User: The target is a DUF4164 domain-containing protein from Pleurocapsales.

Target sequence: MTLEQMQEVLNKMLSVQQELQNSQLKFTESLSELKDDISGLTQSVKRMDKMVARLSISQANFWETQADYYDRLEKVEETQNKIAEILERLTKQEES

Starting minibinder: VLEAIEEVIRKAEKILSKVRRILKEVEEELKKNKDKDDPPVKENKTRIELLEELIAALEEQIETLKKLYKAFKAQAIAHSIKSN

Co-folded model of the target and the binder:
Amino acid sequence: MTLEQMQEVLNKMLSVQQELQNSQLKFTESLSELKDDISGLTQSVKRMDKMVARLSISQANFWETQADYYDRLEKVEETQNKIAEILERLTKQEES
Amino acid sequence: VLEAIEEVIRKAEKILSKVRRILKEVEEELKKNKDKDDPPVKENKTRIELLEELIAALEEQIETLKKLYKAFKAQAIAHSIKSN
């Protein structure tokens, strides 16, 4: 193997390393965008919960289906919590 | 109320689309690495598992929100008719 051949191998190895670093940076950026989007989703869910709660206080006959609305809201909150937990696990894995 | 539910659905659907795209990108990276003992392969398998769980949670949330939207829409129409 000549010095020129050794130089070409080292250049290829550096190129592969750079591609791996770029791939990791892209994934980390995607997680940061997801974090912002999920934070926005959390705020929208909280706003929805407040609006539904105000309706329940102000209208008794509108509230005949209250049990169904409350069950659906509880389910949304449960899935929102699960979404946040999964994102935390993804983030924690990347820090390791 | 209906507008707030629609906003949550819209945001959840947008996030779901992004997560599905990210999952495909991670799956493509896994195909490039055939050595199962490499740390990048193990890390990508964990990423895929978590991303799939996230997709399932988002799909469940969207389904529940759509049912909630229909219930409120039906109630709002009934209330408007009775008020007139």

Model: Every structure and change in binding here comes from a computed prediction of each variant's interface, not from measurement.

User: Round 1 makes R47I and L68I. The binder's R47 touches target F27 and forms a salt bridge with E94, while its L68 rests on target M48, Y69, R72 and L73. How would affinity compare with the start?

Model: Predicted affinity is far lower, so the starting design remains the incumbent. The variant cannot be placed reliably on the target, so there are no contacts to show which edit does the harm.

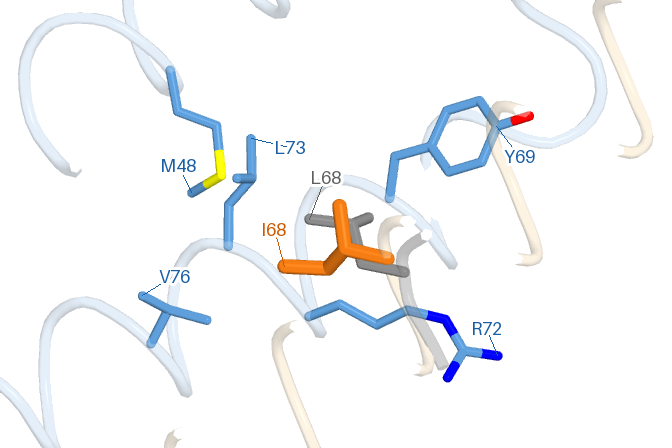
L68I overlaid on the earlier design's pose near target M48, Y69, R72 and L73, with the old side chain gray, the new one orange and target residues blue. Throughout, dashed lines are the polar contacts of just the one model drawn; the text goes by what most predictions agree on, which may be fewer bonds.

User: Round 2 makes E53I and Q75W in helix 2. E53 contacts target I86 and pairs with R89; Q75 only grazes the patch around target F62. Is the variant expected to keep, gain or lose binding?

Model: It is expected to keep it, and the incumbent stays. I53 retains target I86 without the salt bridge, and W75 lies against target L55, Q59 and F62. A gain may offset a loss, or both may matter little.

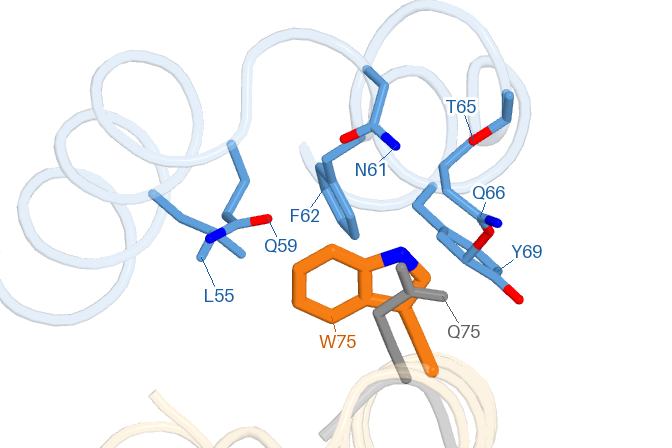
Q75W beside target L55, Q59, F62 and Y69.

User: Round 3 changes that lightly engaged glutamine alone, with Q75G. Does this make a better or a worse binder?

Model: Neither; predicted binding stays comparable, and the edit is not kept. G75 just brushes target F62, suggesting that the glutamine contributes little in this design.

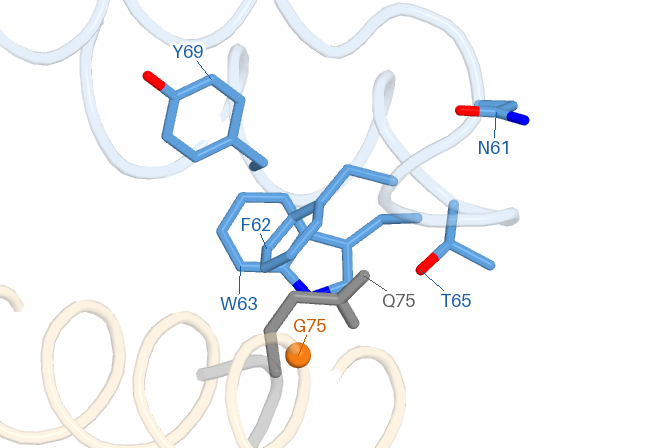
Q75G near target N61, F62, T65 and Y69.

User: Round 4 combines R47M, replacing the binder's partner for target F27 and E94, with Q75E at the loose contact near target F62. How would you describe the impact?

Model: Negative, by the prediction, so both are dropped. M47 touches target F27 and Q93, and E75 meets target F62. Methionine cannot form the salt bridge to target E94, a plausible cause, though the edits are not separated.

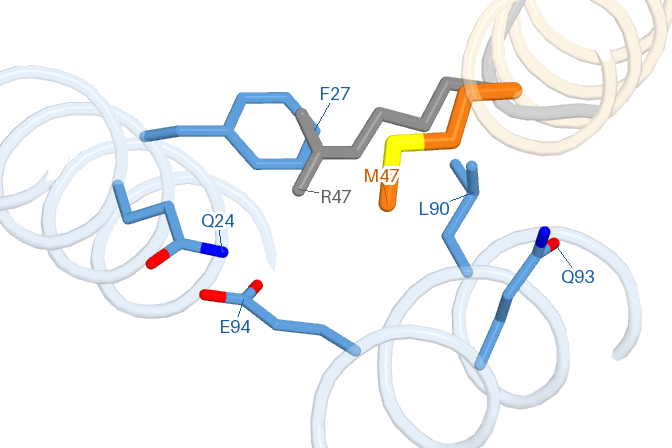
R47M among target F27, Q93 and E94.

User: Round 5 makes V19I in helix 1, where valine touches target L34, and L58I in helix 2, where leucine touches target I83. How does this compare with the incumbent?

Model: It is modelled to bind comparably, and the incumbent stands. Each isoleucine keeps its predecessor's partner, so both sites seem to accept a modest change in hydrophobic shape.

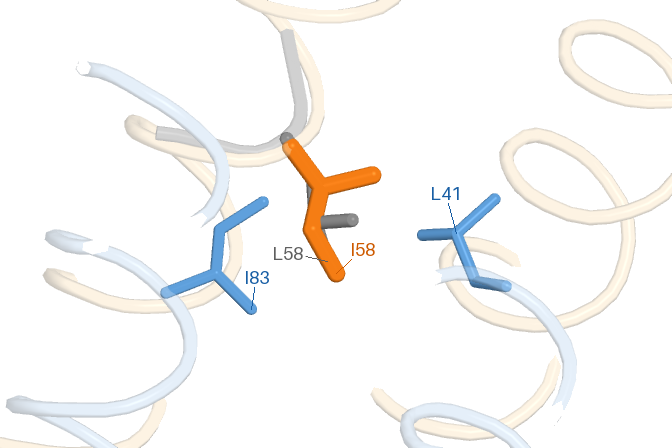
L58I with target L41 and I83.

User: For round 6, imagine that only L58T differs, putting a small polar residue at the contact with target I83. How would affinity compare?

Model: Computed affinity is roughly unchanged, and L58 stays. T58 hardly reaches target I83, which suggests that this contact carries little of the interface.

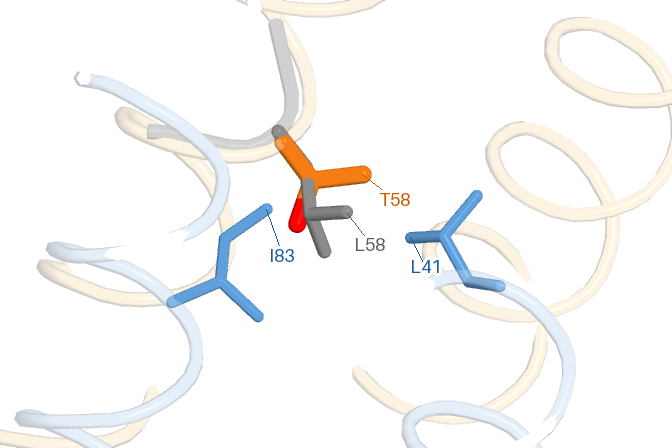
L58T near target L41 and I83.

User: Round 7 makes V1F and Q61M. The binder's terminal V1 touches target M51 and L55. Its Q61, in helix 2, lies against target V76 and T79 and hydrogen-bonds to T79, Q80 and the V76 backbone. Is binding likely to be kept, gained or lost?

Model: A large loss is predicted, and neither edit is kept. No dependable bound arrangement emerges. Methionine cannot reproduce the glutamine's hydrogen bonds, but the bulky phenylalanine could also be responsible.

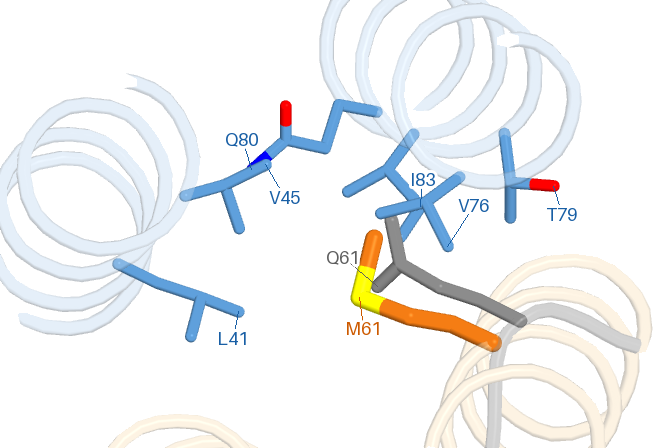
Q61M with target V76, T79, Q80 and I83.

User: Round 8 is E29H, at a helix 1 glutamate that hydrogen-bonds to target S23. Is the binder better or worse for it?

Model: Neither, in the prediction, so E29 remains. H29 only skims target L20 and S23. The lost hydrogen bond is probably worth little, as is common where water can substitute.

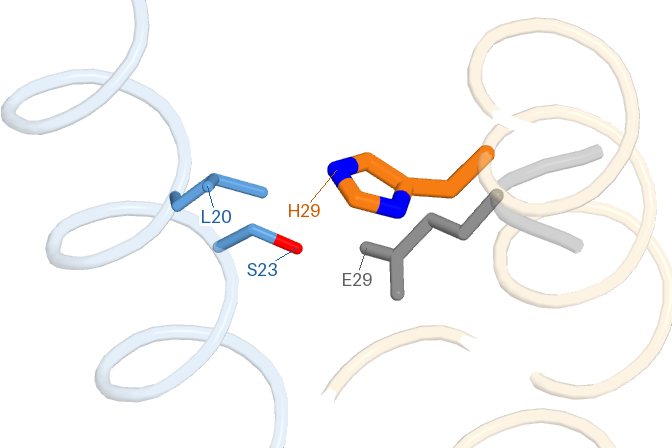
E29H beside target L20 and S23.

User: Round 9 makes R47W alone, removing the arginine that meets target F27 and E94. What is the impact on binding?

Model: The computed impact is negative, and the arginine stays. W47 spreads across target F27, L31, L90, Q93 and E94 but forms no salt bridge, and binder E25 loses its own with target K26. Broader packing apparently cannot replace charge pairing here.

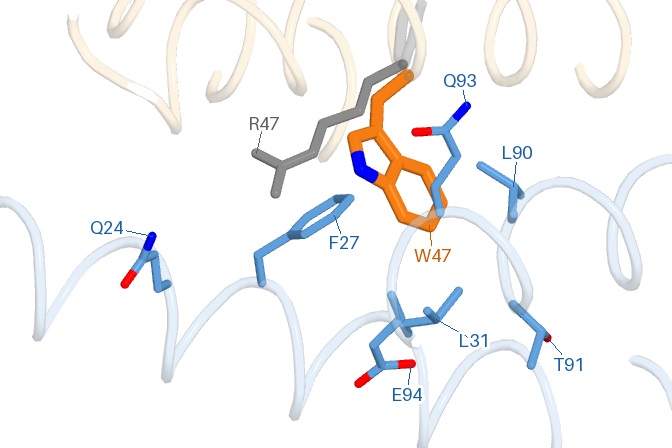
R47W among target F27, L31, L90, Q93 and E94.

User: Round 10 is K11M in helix 1, where lysine touches target L41 and hydrogen-bonds to S44. How does it compare with the incumbent?

Model: It is predicted to bind comparably and is not adopted. M11 lies along target G40, L41 and S44, and that packing may make up for the missing hydrogen bond.

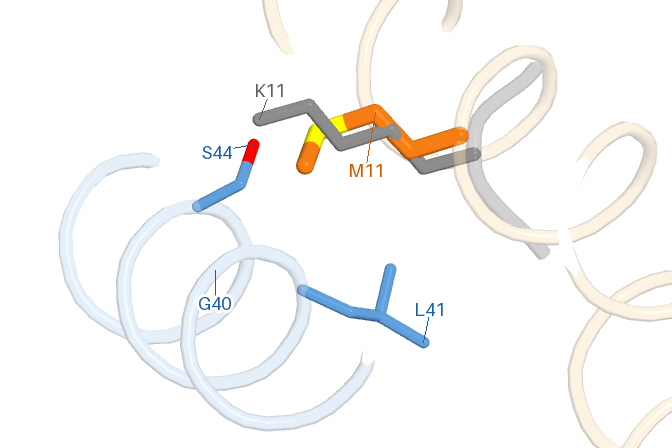
K11M beside target G40, L41 and S44.

User: In round 11, the only difference is L58V, shortening the side chain that meets target I83. How would affinity compare?

Model: Predicted affinity is about the same, leaving the incumbent in place. V58 still reaches target I83. With isoleucine and threonine also tolerated, this position looks undemanding.

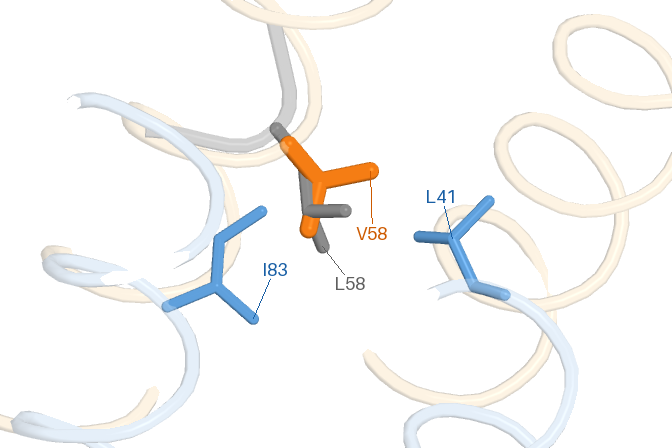
L58V with target L41 and I83.

User: Round 12 makes I15H and V19T in helix 1. I15 sits against target D37, I38 and L41, and V19 against target L34. Should the variant keep, gain or lose binding?

Model: It is expected to lose a great deal, and both edits are discarded. Its placement is too uncertain to read contacts from. Both edits put polar groups against a largely hydrophobic stretch, where burying them is probably costly, but their separate shares are unknown.

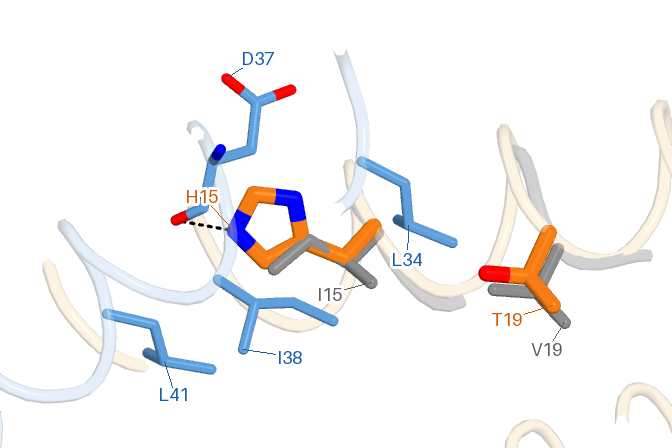
I15H and V19T with target L34, D37, I38 and L41.

User: Round 13 makes E43K and A78K in helix 2. E43 has a backbone hydrogen bond with target Q93 and sits near the likewise negative E94; A78 has no steady partner. Is this a better or a worse binder?

Model: A better one, as predicted, and it becomes the incumbent. K43 keeps the backbone bond, forms a salt bridge with target E94 and hydrogen-bonds to Q24. K78 has no steady contact in this model. Turning repulsion into attraction is the likely reason, although neither edit is tested alone.

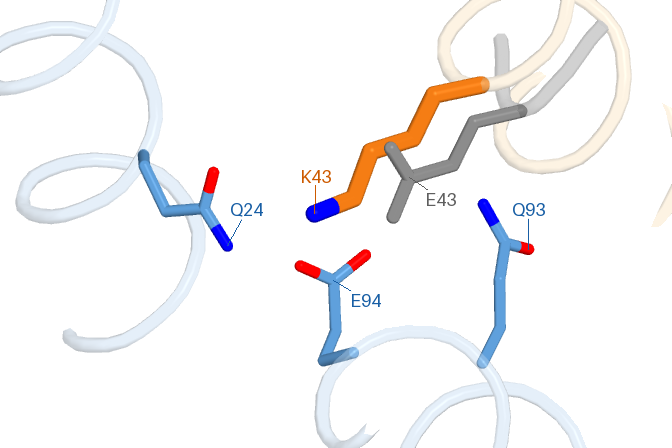
E43K near target Q24, Q93 and E94.

User: Round 14 pairs V1F with I22N. V1 touches target M51 and L55, while I22, in helix 1, rests on target F27, S30 and L34. How would you describe the effect?

Model: Negative, according to the prediction, so neither carries forward. F1 reaches target M48, M51, V52 and L55, whereas N22 scarcely meets target S30 and L34. Losing the isoleucine's hydrophobic packing may be the cost, though F1 may also disturb its neighbors, since binder E7 loses its hydrogen bond to target S44.

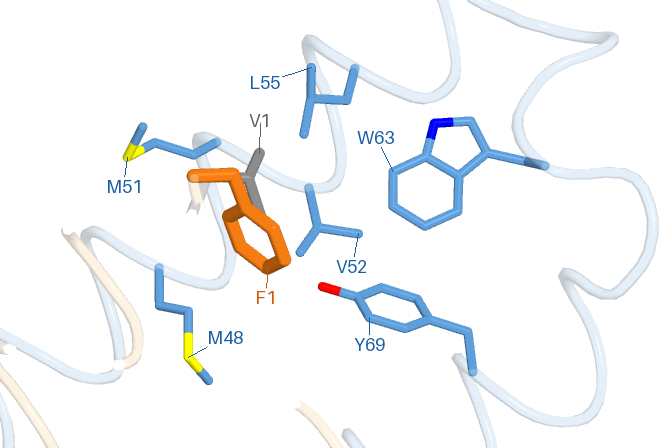
V1F among target M48, M51, V52 and L55.

User: Round 15 makes V1G, removing the side chain on target M51 and L55, and H79N in helix 2, where histidine touches and hydrogen-bonds to target N61. How does it compare with the incumbent?

Model: It is modelled to bind better, and both edits are kept. N79 hydrogen-bonds to target Q59 as well as N61. G1 only grazes target M51, which binder A4 and I5 now touch. The added hydrogen bond or a less crowded terminus could explain the gain.

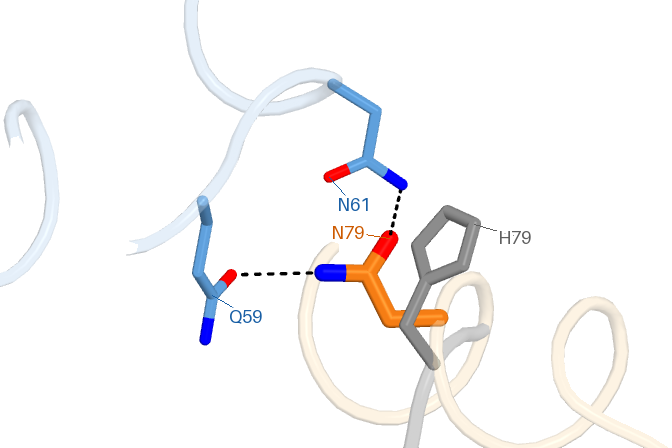
H79N beside target Q59 and N61.

User: For round 16, imagine T46S and R47V. The binder's T46 touches target Q93, and its R47 now hydrogen-bonds to target Q24 besides meeting F27 and E94. How would affinity compare?

Model: Predicted affinity is far lower, and the incumbent holds. S46 nearly loses target Q93, and V47 keeps only target F27. Every variant lacking this arginine fares worse, pointing to its charge and hydrogen bonding, though T46S may add to the loss.

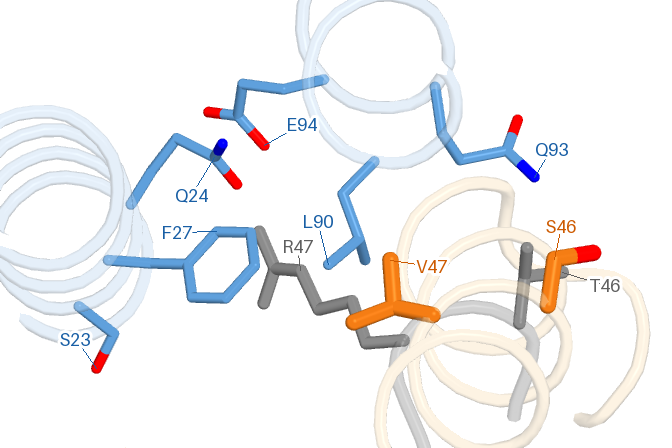
R47V and T46S with target Q24, F27, Q93 and E94.

User: Round 17 is L68G, removing a helix 2 side chain that now lies on target M48, Y69 and R72. Is binding expected to be kept, gained or lost?

Model: It is expected to be kept, though the edit is not adopted. G68 makes only glancing contact with target Y69 and R72, and the contacts do not explain why this costs so little. It hints that R47I drives the loss in round 1, although glycine and isoleucine need not behave alike.

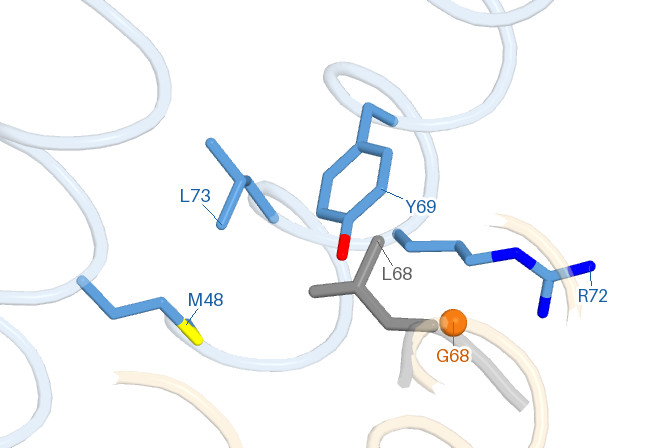
L68G near target M48, Y69, R72 and L73.

User: Round 18 makes L50I in helix 2, where leucine touches target R89 and L90. Does that give a better or a worse binder?

Model: A better binder in the prediction, and the new incumbent. I50 keeps target L90 and trades R89 for Q93. Branching closer to the backbone may fit this surface better, though the contacts alone offer no clear reason.

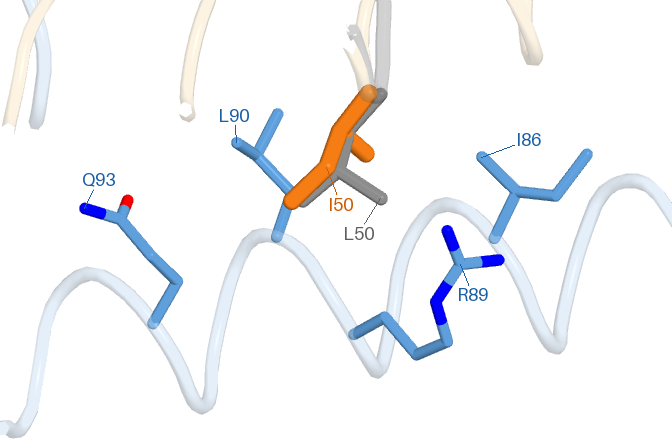
L50I among target I86, R89, L90 and Q93.

User: Round 19 makes K11H and E29L. K11 hydrogen-bonds to target S44 and sits near the target's positive R47, while E29 hydrogen-bonds to target S23. What is the impact?

Model: Negligible, as computed, so the incumbent stays. H11 hydrogen-bonds to target S44 and the D37 backbone and touches G40 and L41, while L29 hardly meets target S23. This fits the tolerance both positions show in earlier rounds.

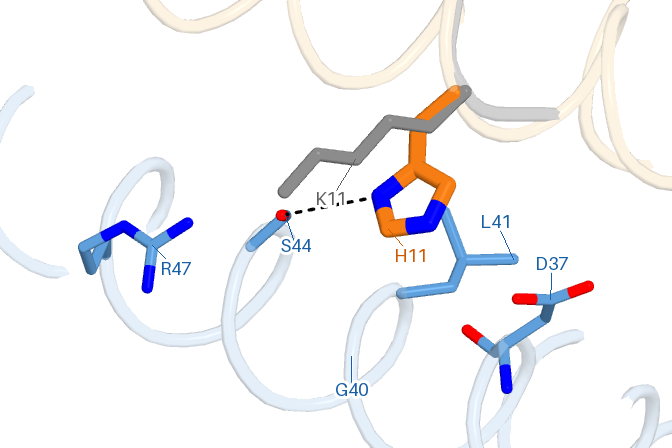
K11H with target D37, G40, L41, S44 and R47.

User: Which design is best overall, and what does this target want from a binder?

Model: The best is the round 18 design, carrying V1G, E43K, L50I, A78K and H79N. It is predicted to bind far better than the start, with a confidently modelled interface.

Final sequence: GLEAIEEVIRKAEKILSKVRRILKEVEEELKKNKDKDDPPVKKNKTRIEILEELIAALEEQIETLKKLYKAFKAQAIKNSIKSN

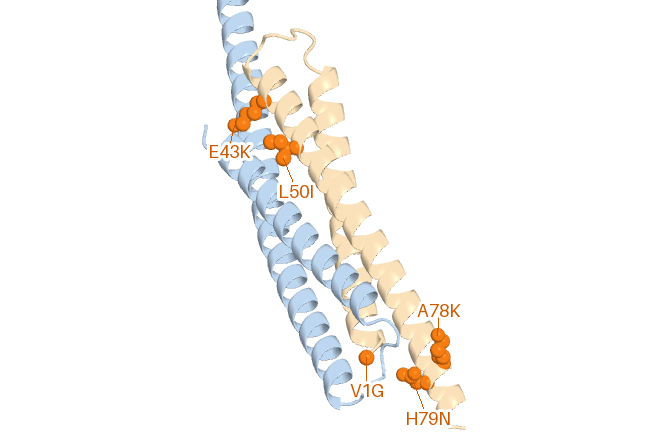
The whole final complex, with the target pale blue, the binder pale orange and side chains that differ from the start as orange spheres.

The predictions favor positive charge facing target E94: arginine at binder position 47 and, on the evidence of a paired edit, lysine at 43. Both also hydrogen-bond to target Q24. Nearby, they prefer isoleucine to leucine at 50, against target L90 and Q93.

They also favor keeping the binder's I15, V19 and I22 hydrophobic along target F27, L34, I38 and L41, and keeping its Q61 to hydrogen-bond with target Q80 and the V76 backbone. Glycine at 1 and asparagine at 79 are favored together. All of this rests on paired edits. In the final model, binder N79 lies on target F62 and binder K78 pairs with target E64, so that lysine may contribute too.

Binder positions 11, 29, 58 and 75 tolerate the single edits tried, and 68 tolerates glycine, all without predicted gain. What the predictions argue against is a hydrophobic replacement for the binder's R47, even one that touches more of the target, and, less certainly, polar residues in the hydrophobic stripe of helix 1 or the loss of its Q61.